A tyrosine on a strand of coenzyme PQQ synthesis protein D (PqqD) from Microbacteriaceae stood out in the target site, which also took in a neighbouring strand edge and a Leu-Pro-Asp-Gly loop. A 91-residue minibinder was varied against this surface. All structures and effects on binding reported here were computed predictions, not measurements.

Target sequence: MRVADGVGIEVDGDVVYAAPLPDGPIMVLQGVAALIWTVSAGLERGDVAGVVAERTGADVASIRADIDAFLREMLERGLLVED

Starting binder: MSEKELKALFRLYRKQGGGEEEFTRFFQNVLREFLERRREEGEEEGEEELLELLKRPPKSKEEFLRRLKKVKDLPEWIREEMEELIERIFQ

The predicted pose of the binder on its target:
């Protein structure tokens, strides 16, 4: 997974701002969403849930659906792309 | 879109930069968000210049500056951000 071309990224503390430029809407990622985004860089889509579970101490089976849905949304919005 | 989010959008655009066409699209995008916010807040008057800017964007520095002044109730910080970009990008 990597950030799509033409998407601007700014990190301000624990918050990630992502916007397709010049005319896309800004997206604000906080908390777990910001973590998922950060972890996804350089990972295959299917591997993200395992790493997030490890980092948070969560059971991967309990979070997998939410992480998959988040990544699906990022792909649909054109913010992330698969290699 | 909140004030904090919109400020981040300006910072992101400044970092990426672009020419006149890219700025014109960014300008219209910001005004579209402002128009939508006004409508959500129940503002029914003063949309005329916003709608015209979205339909027929300015083409020159002077036209950008003149028409931007006509936008009713535009927050001063947005006006300042736009004016600075206009001055930098257009002759």
């Amino acid at each position: 997974m990597r950030v799509a071309d033409g998407v601007g990224i700014e990190v301000d503390g624990d918050v990630v701002y992502a916007a397709p430029l010049p005319d896309g809407p800004i997206m604000v990622l906080q908390g777990v969403a910001a973590l998922i985004w950060t972890v996804s860089a350089g990972l295959e889509r299917g591997d993200v849930a395992g790493v997030v579970a490890e980092r948070t101490g969560a059971d991967v089976a309990s979070i997998r659906a939410d992480i998959d849905a988040f990544l699906r949304e990022m792909l649909e919005r054109g913010l992330l792309v698969e290699d | 879109m909140s004030e904090k989010e919109l400020k981040a959008l300006f910072r992101l655009y400044r970092k990426q930069g672009g020419g006149e066409e890219e700025f014109t699209r960014f300008f219209q995008n910001v005004l579209r968000e402002f128009l939508e916010r006004r409508r959500e807040e129940g503002e029914e008057e003063g949309e005329e210049e916003l709608l015209e800017l979205l339909k027929r964007p300015p083409k020159s520095k002077e036209e950008f500056l003149r028409r931007l002044k006509k936008v009713k109730d535009l927050p001063e910080w947005i006006r300042e951000e736009m004016e600075e970009l206009i001055e930098r990008i257009f002759q």

At the start, the binder's first helix lay across the strands, touching target Gly8 to Glu10, Tyr17 and Val28. Its second helix met the loop at target Pro22, Asp23 and Gly24. Each trial changed the running best, initially this design, and was compared with it.

Trial 1 introduced E5F+A8V in the first helix, where binder Glu5 touched target Val28 and binder Ala8 touched target Tyr17. The variant was predicted to bind worse. It could not be placed reliably, and either larger side chain may have fitted poorly against the strands.

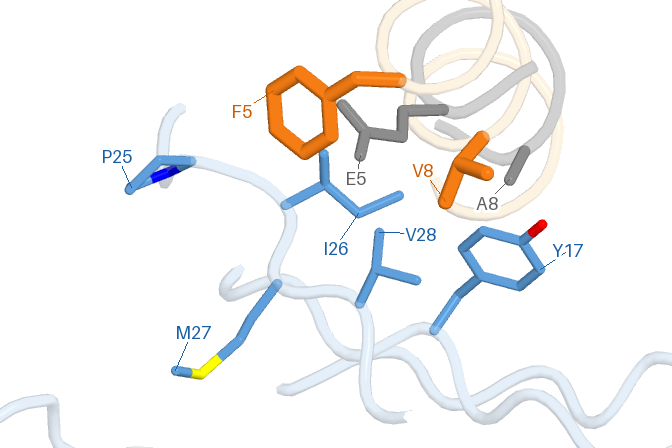
E5F+A8V is overlaid on the earlier pose near target Tyr17, Ile26 and Val28, with old side chains gray, new ones orange and target residues blue. The close-ups each come from a single predicted structure, whose polar contacts are dashed; the text follows the consensus of the predictions, so the two can differ.

Trial 2 made R25F in the second helix, replacing an arginine that lay against target Pro22 and formed a salt bridge with target Asp23. Modelled with the target, the variant seemed a weaker binder. Its position was uncertain, plausibly because phenylalanine cannot pair with a carboxylate.

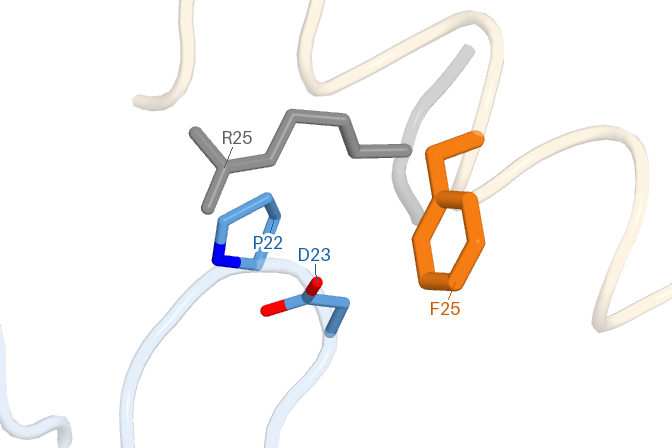
R25F is shown beside target Pro22 and Asp23.

In trial 3, N29D altered a second-helix asparagine that touched target Asp23 and hydrogen-bonded to the backbone of target Gly24. Binding was expected to fall. No dependable complex emerged, and the new negative charge may have repelled target Asp23.

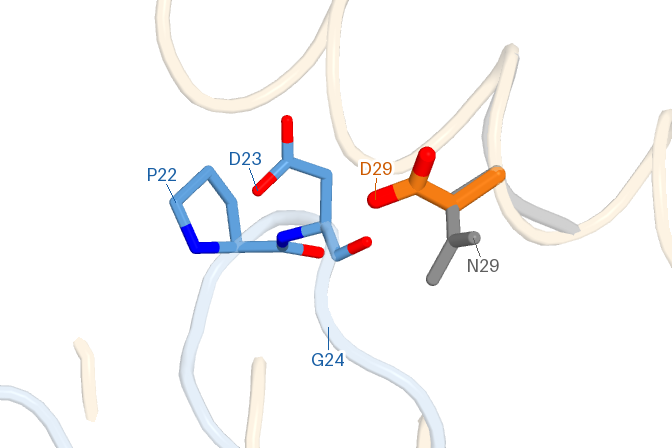
N29D is overlaid on the earlier pose near target Pro22, Asp23 and Gly24.

Trial 4 combined L12A+Q16L in the first helix. Binder Leu12 had covered target Gly8, Ile9, Glu10 and Leu21, and binder Gln16 also touched that leucine. Predicted binding became neither stronger nor weaker. Binder Ala12 reached only target Gly8, while binder Leu16 met target Gly6 and Leu21. Binder Phe26 also gained target Leu21, so new nonpolar contacts may have offset those lost. The pair was not kept.

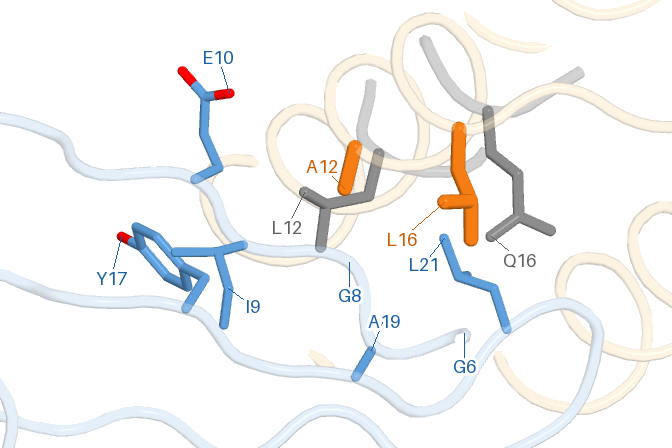
L12A+Q16L is shown with target Gly6, Gly8, Ile9, Glu10 and Leu21.

Trial 5, E5R, reversed the charge of the binder residue touching target Val28. Computed binding deteriorated. With no reliable placement, contacts could not explain why.

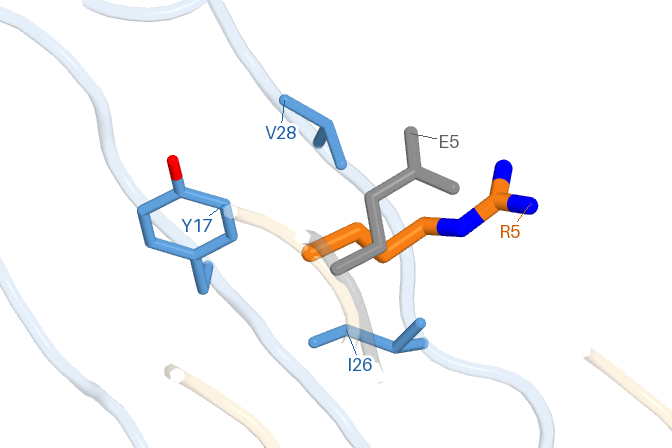
E5R is shown near target Tyr17, Ile26 and Val28.

Trial 6, L12I, exchanged the leucine over target Gly8, Ile9, Glu10 and Leu21 for its isomer. The variant was predicted to bind far better and became the running best. Binder Ile12 kept those contacts and added target Tyr17. Binder Gln16 left target Leu21 and hydrogen-bonded to the backbone of target Val7 and Ile9, while binder Lys15 also bonded to the Ile9 backbone. Branching closer to the main chain may have seated the helix so that its polar side chains could reach the strand edge.

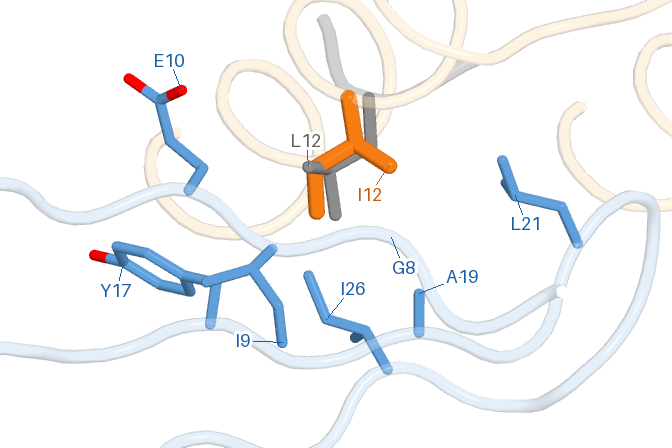
L12I is shown among target Gly8, Ile9, Glu10, Tyr17 and Leu21.

Trial 7 applied Q16L to the glutamine now bonded to target Val7 and Ile9. In the modelled complex, the variant appeared a much weaker binder. It had no well-defined position, probably because a leucine side chain cannot make those hydrogen bonds. The same change had been tolerated alongside L12A, when there were no such bonds to lose.

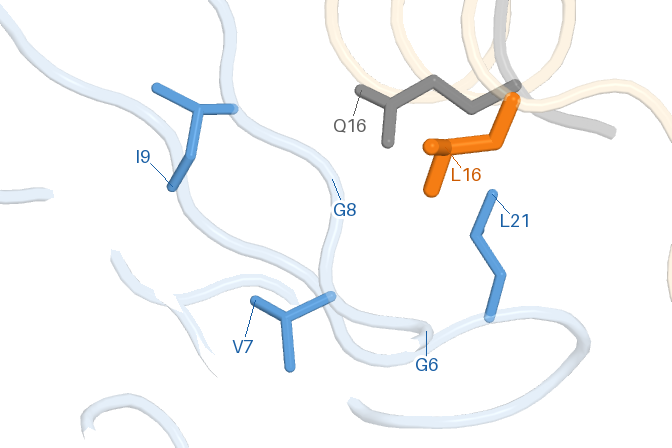
Q16L is shown beside target Val7, Gly8, Ile9 and Leu21.

In trial 8, R25E replaced the arginine paired with target Asp23. The prediction was for binding to fall. Binder Glu25 still touched target Pro22 but lost target Asp23, consistent with repulsion between like charges.

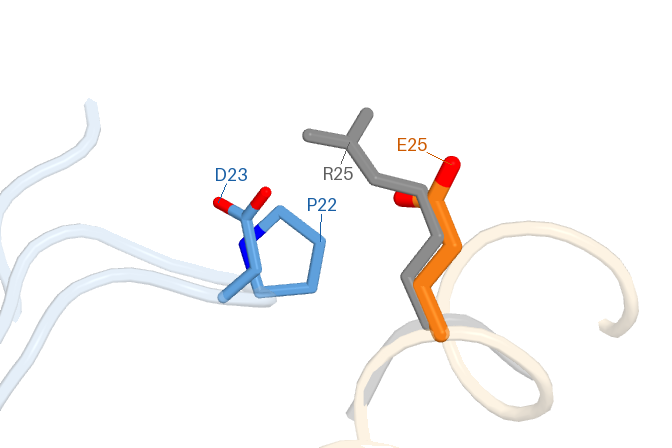
R25E is shown with target Pro22 and Asp23.

Trial 9, R25Y, put tyrosine in place of the same salt-bridging arginine. The computed effect was much weaker binding. The binder could not be positioned with confidence, suggesting that a ring and hydroxyl did not substitute for the charge.

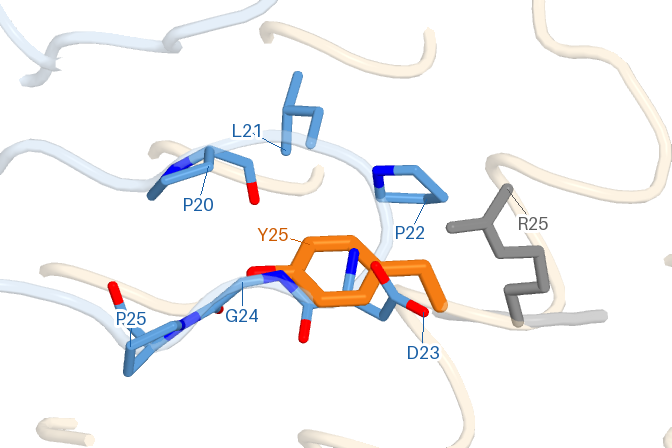
R25Y is overlaid on the earlier pose beside target Pro20 through Pro25.

Trial 10 made I12Q at the isoleucine contacting target Gly8 to Glu10, Tyr17 and Leu21. Predicted binding deteriorated sharply. No trustworthy arrangement was found, and a polar amide was probably ill suited to this largely nonpolar patch.

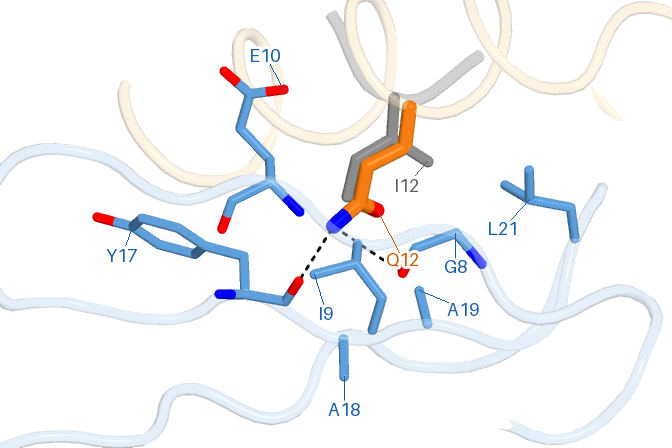
I12Q is shown among target Gly8, Ile9, Glu10, Tyr17 and Leu21.

Trial 11, E5L, changed a glutamate that in the running best lay against target Tyr17, Ile26 and Val28. The variant was predicted to bind far worse. Binder Leu5 kept target Ile26 and Val28 but not Tyr17. Although binder Asn29 regained a bond to target Gly24, the bonds from binder Lys15 to target Ile9 and from binder Gln16 to target Val7 disappeared. Leucine's apparent match to its nonpolar neighbours may have come at the cost of shifting the helix.

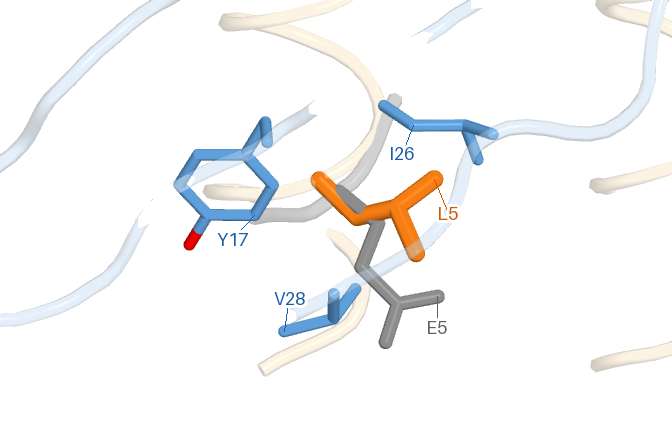
E5L is shown against target Tyr17, Ile26 and Val28.

Trial 12 combined A8H+R25K. Binder Ala8 had touched target Glu10 and Tyr17, and binder Arg25 had paired with target Asp23. As modelled, the variant seemed a weaker binder. Binder His8 touched target Tyr17 and hydrogen-bonded to target Asp12, but binder Lys25 met the loop without a salt bridge, and binder Lys15 lost its backbone bond. These losses may have outweighed the new bond, though the two changes were not separated.

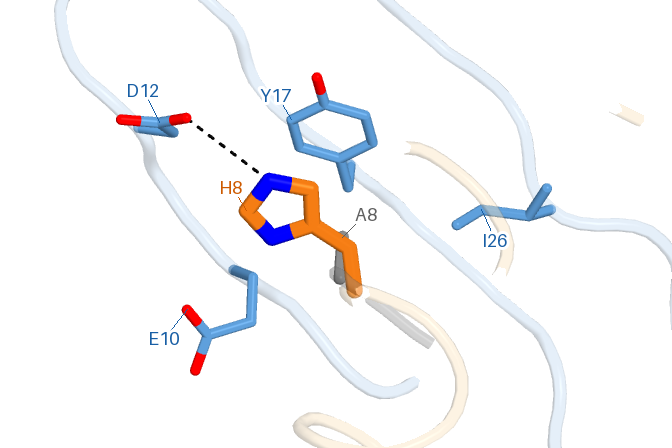
The A8H change is shown near target Glu10, Asp12 and Tyr17.

In trial 13, Y13W enlarged a first-helix residue that only grazed target Leu21 and Pro22. Binding was expected to decline. Binder Trp13 rested on target Pro22, but binder Ile12 lost target Tyr17 and binder Gln16 lost its bond to target Val7. The larger ring may have displaced the helix from more useful contacts.

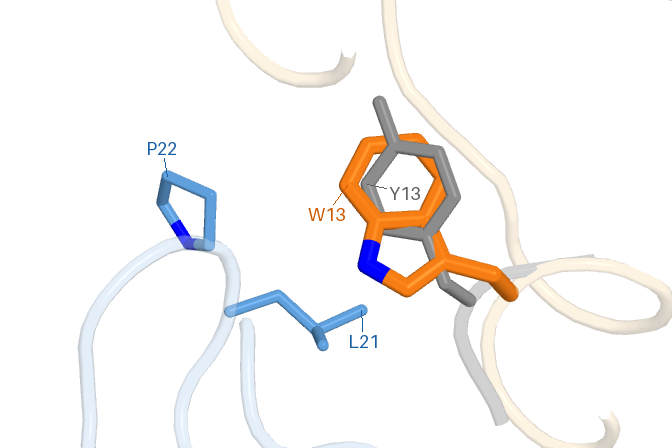
Y13W is shown beside target Leu21 and Pro22.

Trial 14 introduced E5Q+A8R at binder positions that together covered target Glu10, Tyr17, Ile26 and Val28. The predicted result was far weaker binding. The complex was too uncertain to interpret; crowding by arginine was possible, but neither change was tested alone.

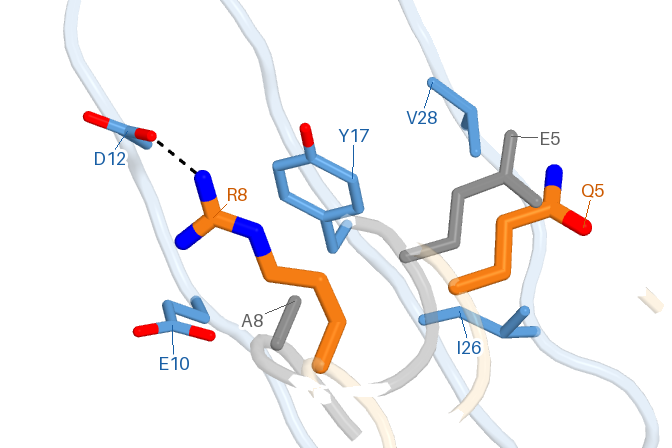
E5Q+A8R is shown with target Glu10, Asp12, Tyr17, Ile26 and Val28.

Trial 15 paired Y13F+N29A. Binder Tyr13 made marginal contact with target Leu21 and Pro22, and binder Asn29 now touched only target Asp23. Computed binding improved, and both changes entered the running best. The new side chains kept much the same contacts, while binder Leu9 gained target Ile26. That contact had also appeared with Y13W, so it did not by itself explain the gain, and neither change could be credited alone.

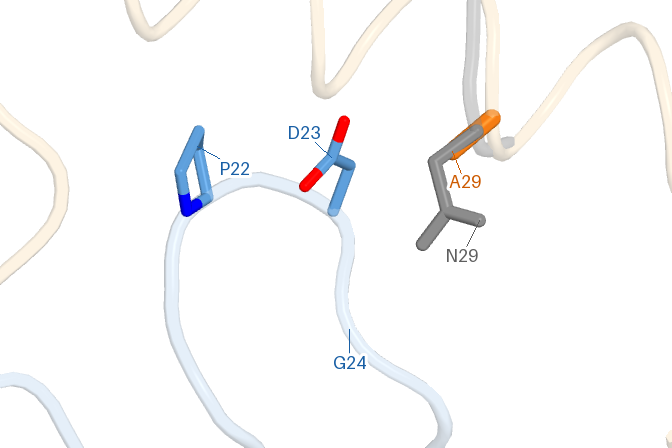
The N29A change is shown near target Pro22, Asp23 and Gly24.

Trial 16, A29H, replaced the new alanine resting on target Asp23. The variant was predicted to bind better and became the running best. Binder His29 kept that contact and hydrogen-bonded to the backbone of target Gly24, as the starting asparagine had. Its ring probably supplied a polar partner that alanine lacked, without aspartate's negative charge.

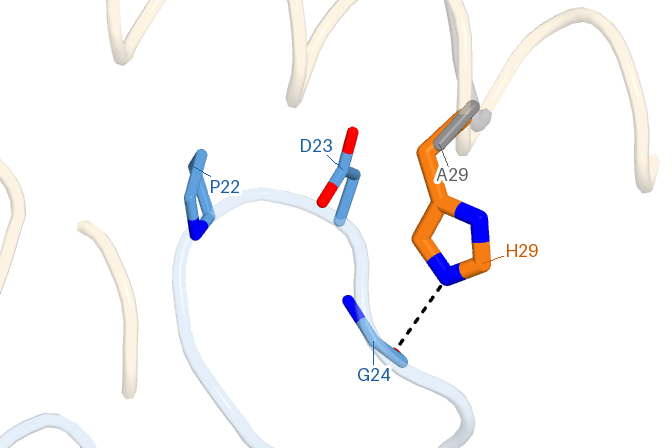
A29H is shown beside target Pro22, Asp23 and Gly24.

Trial 17 made Q16N+R25Y, changing the binder's partners for the target Val7 and Ile9 backbone and for target Asp23. The modelled variant appeared a far weaker binder. Binder Asn16 touched only target Leu21, apparently too short to bond to the strand, and binder Tyr25 met the loop without a salt bridge. Since R25Y alone had been damaging earlier, the cost of Q16N remained uncertain.

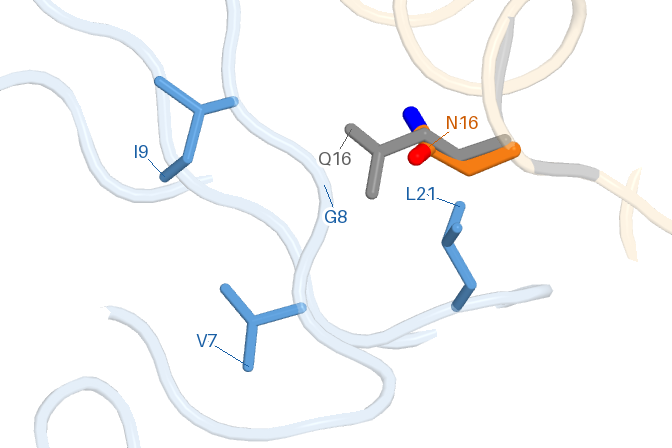
The Q16N change is shown with target Val7, Gly8, Ile9 and Leu21.

In trial 18, E5D+I12H altered the glutamate on target Tyr17, Ile26 and Val28 and the isoleucine spanning target Gly8 to Glu10, Tyr17 and Leu21. Binding was expected to fall steeply. No credible placement resulted. A polar ring at binder position 12 may have fitted poorly, as glutamine seemed to, but the shortened acid could also have contributed.

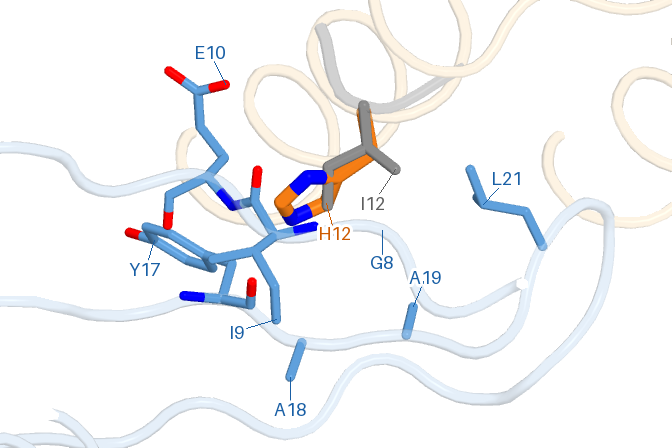
The I12H change is shown among target Gly8, Ile9, Glu10, Tyr17 and Leu21.

Trial 19 applied R25F to the running best, whose arginine still paired with target Asp23. The computed effect was much weaker binding. Binder Phe25 lay against both target Pro22 and Asp23, suggesting that packing alone could not replace the salt bridge.

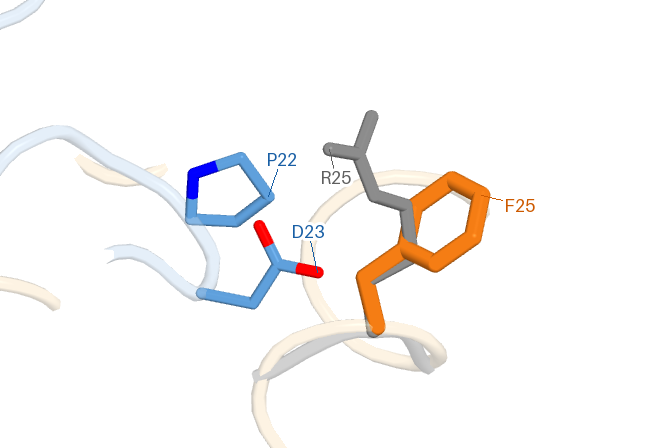
R25F is shown against target Pro22 and Asp23.

The best design overall came from trial 16. It carried L12I+Y13F+N29H relative to the start and was predicted to bind far better, with a confidently modelled interface.

Final binder: MSEKELKALFRIFRKQGGGEEEFTRFFQHVLREFLERRREEGEEEGEEELLELLKRPPKSKEEFLRRLKKVKDLPEWIREEMEELIERIFQ

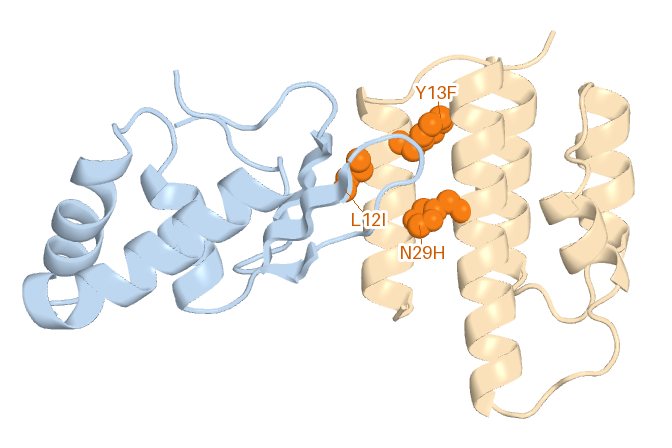
The final complex is shown with the target pale blue, the binder pale orange and side chains that differ from the start as orange spheres.

Along the strands, the predictions favored isoleucine at binder position 12, packed between target Gly8 to Glu10, Tyr17 and Leu21. Beside it, binder Gln16 and Lys15 hydrogen-bonded to the strand backbone, and binder Arg11 and Lys15 formed salt bridges with target Glu10. At the loop, they favored arginine at binder position 25 for target Asp23 and histidine at position 29 for the backbone of target Gly24, with binder Glu22 and Phe26 against target Pro22. Binder Glu5 was best retained, as was the small Ala8, although the latter was only changed in pairs; phenylalanine was accommodated at position 13. The predictions disfavored acids at binder positions 25 and 29, aromatic rings at 25, polar residues at 12, tryptophan at 13, and changes that gave up the hydrogen bonds to the target's strand edge.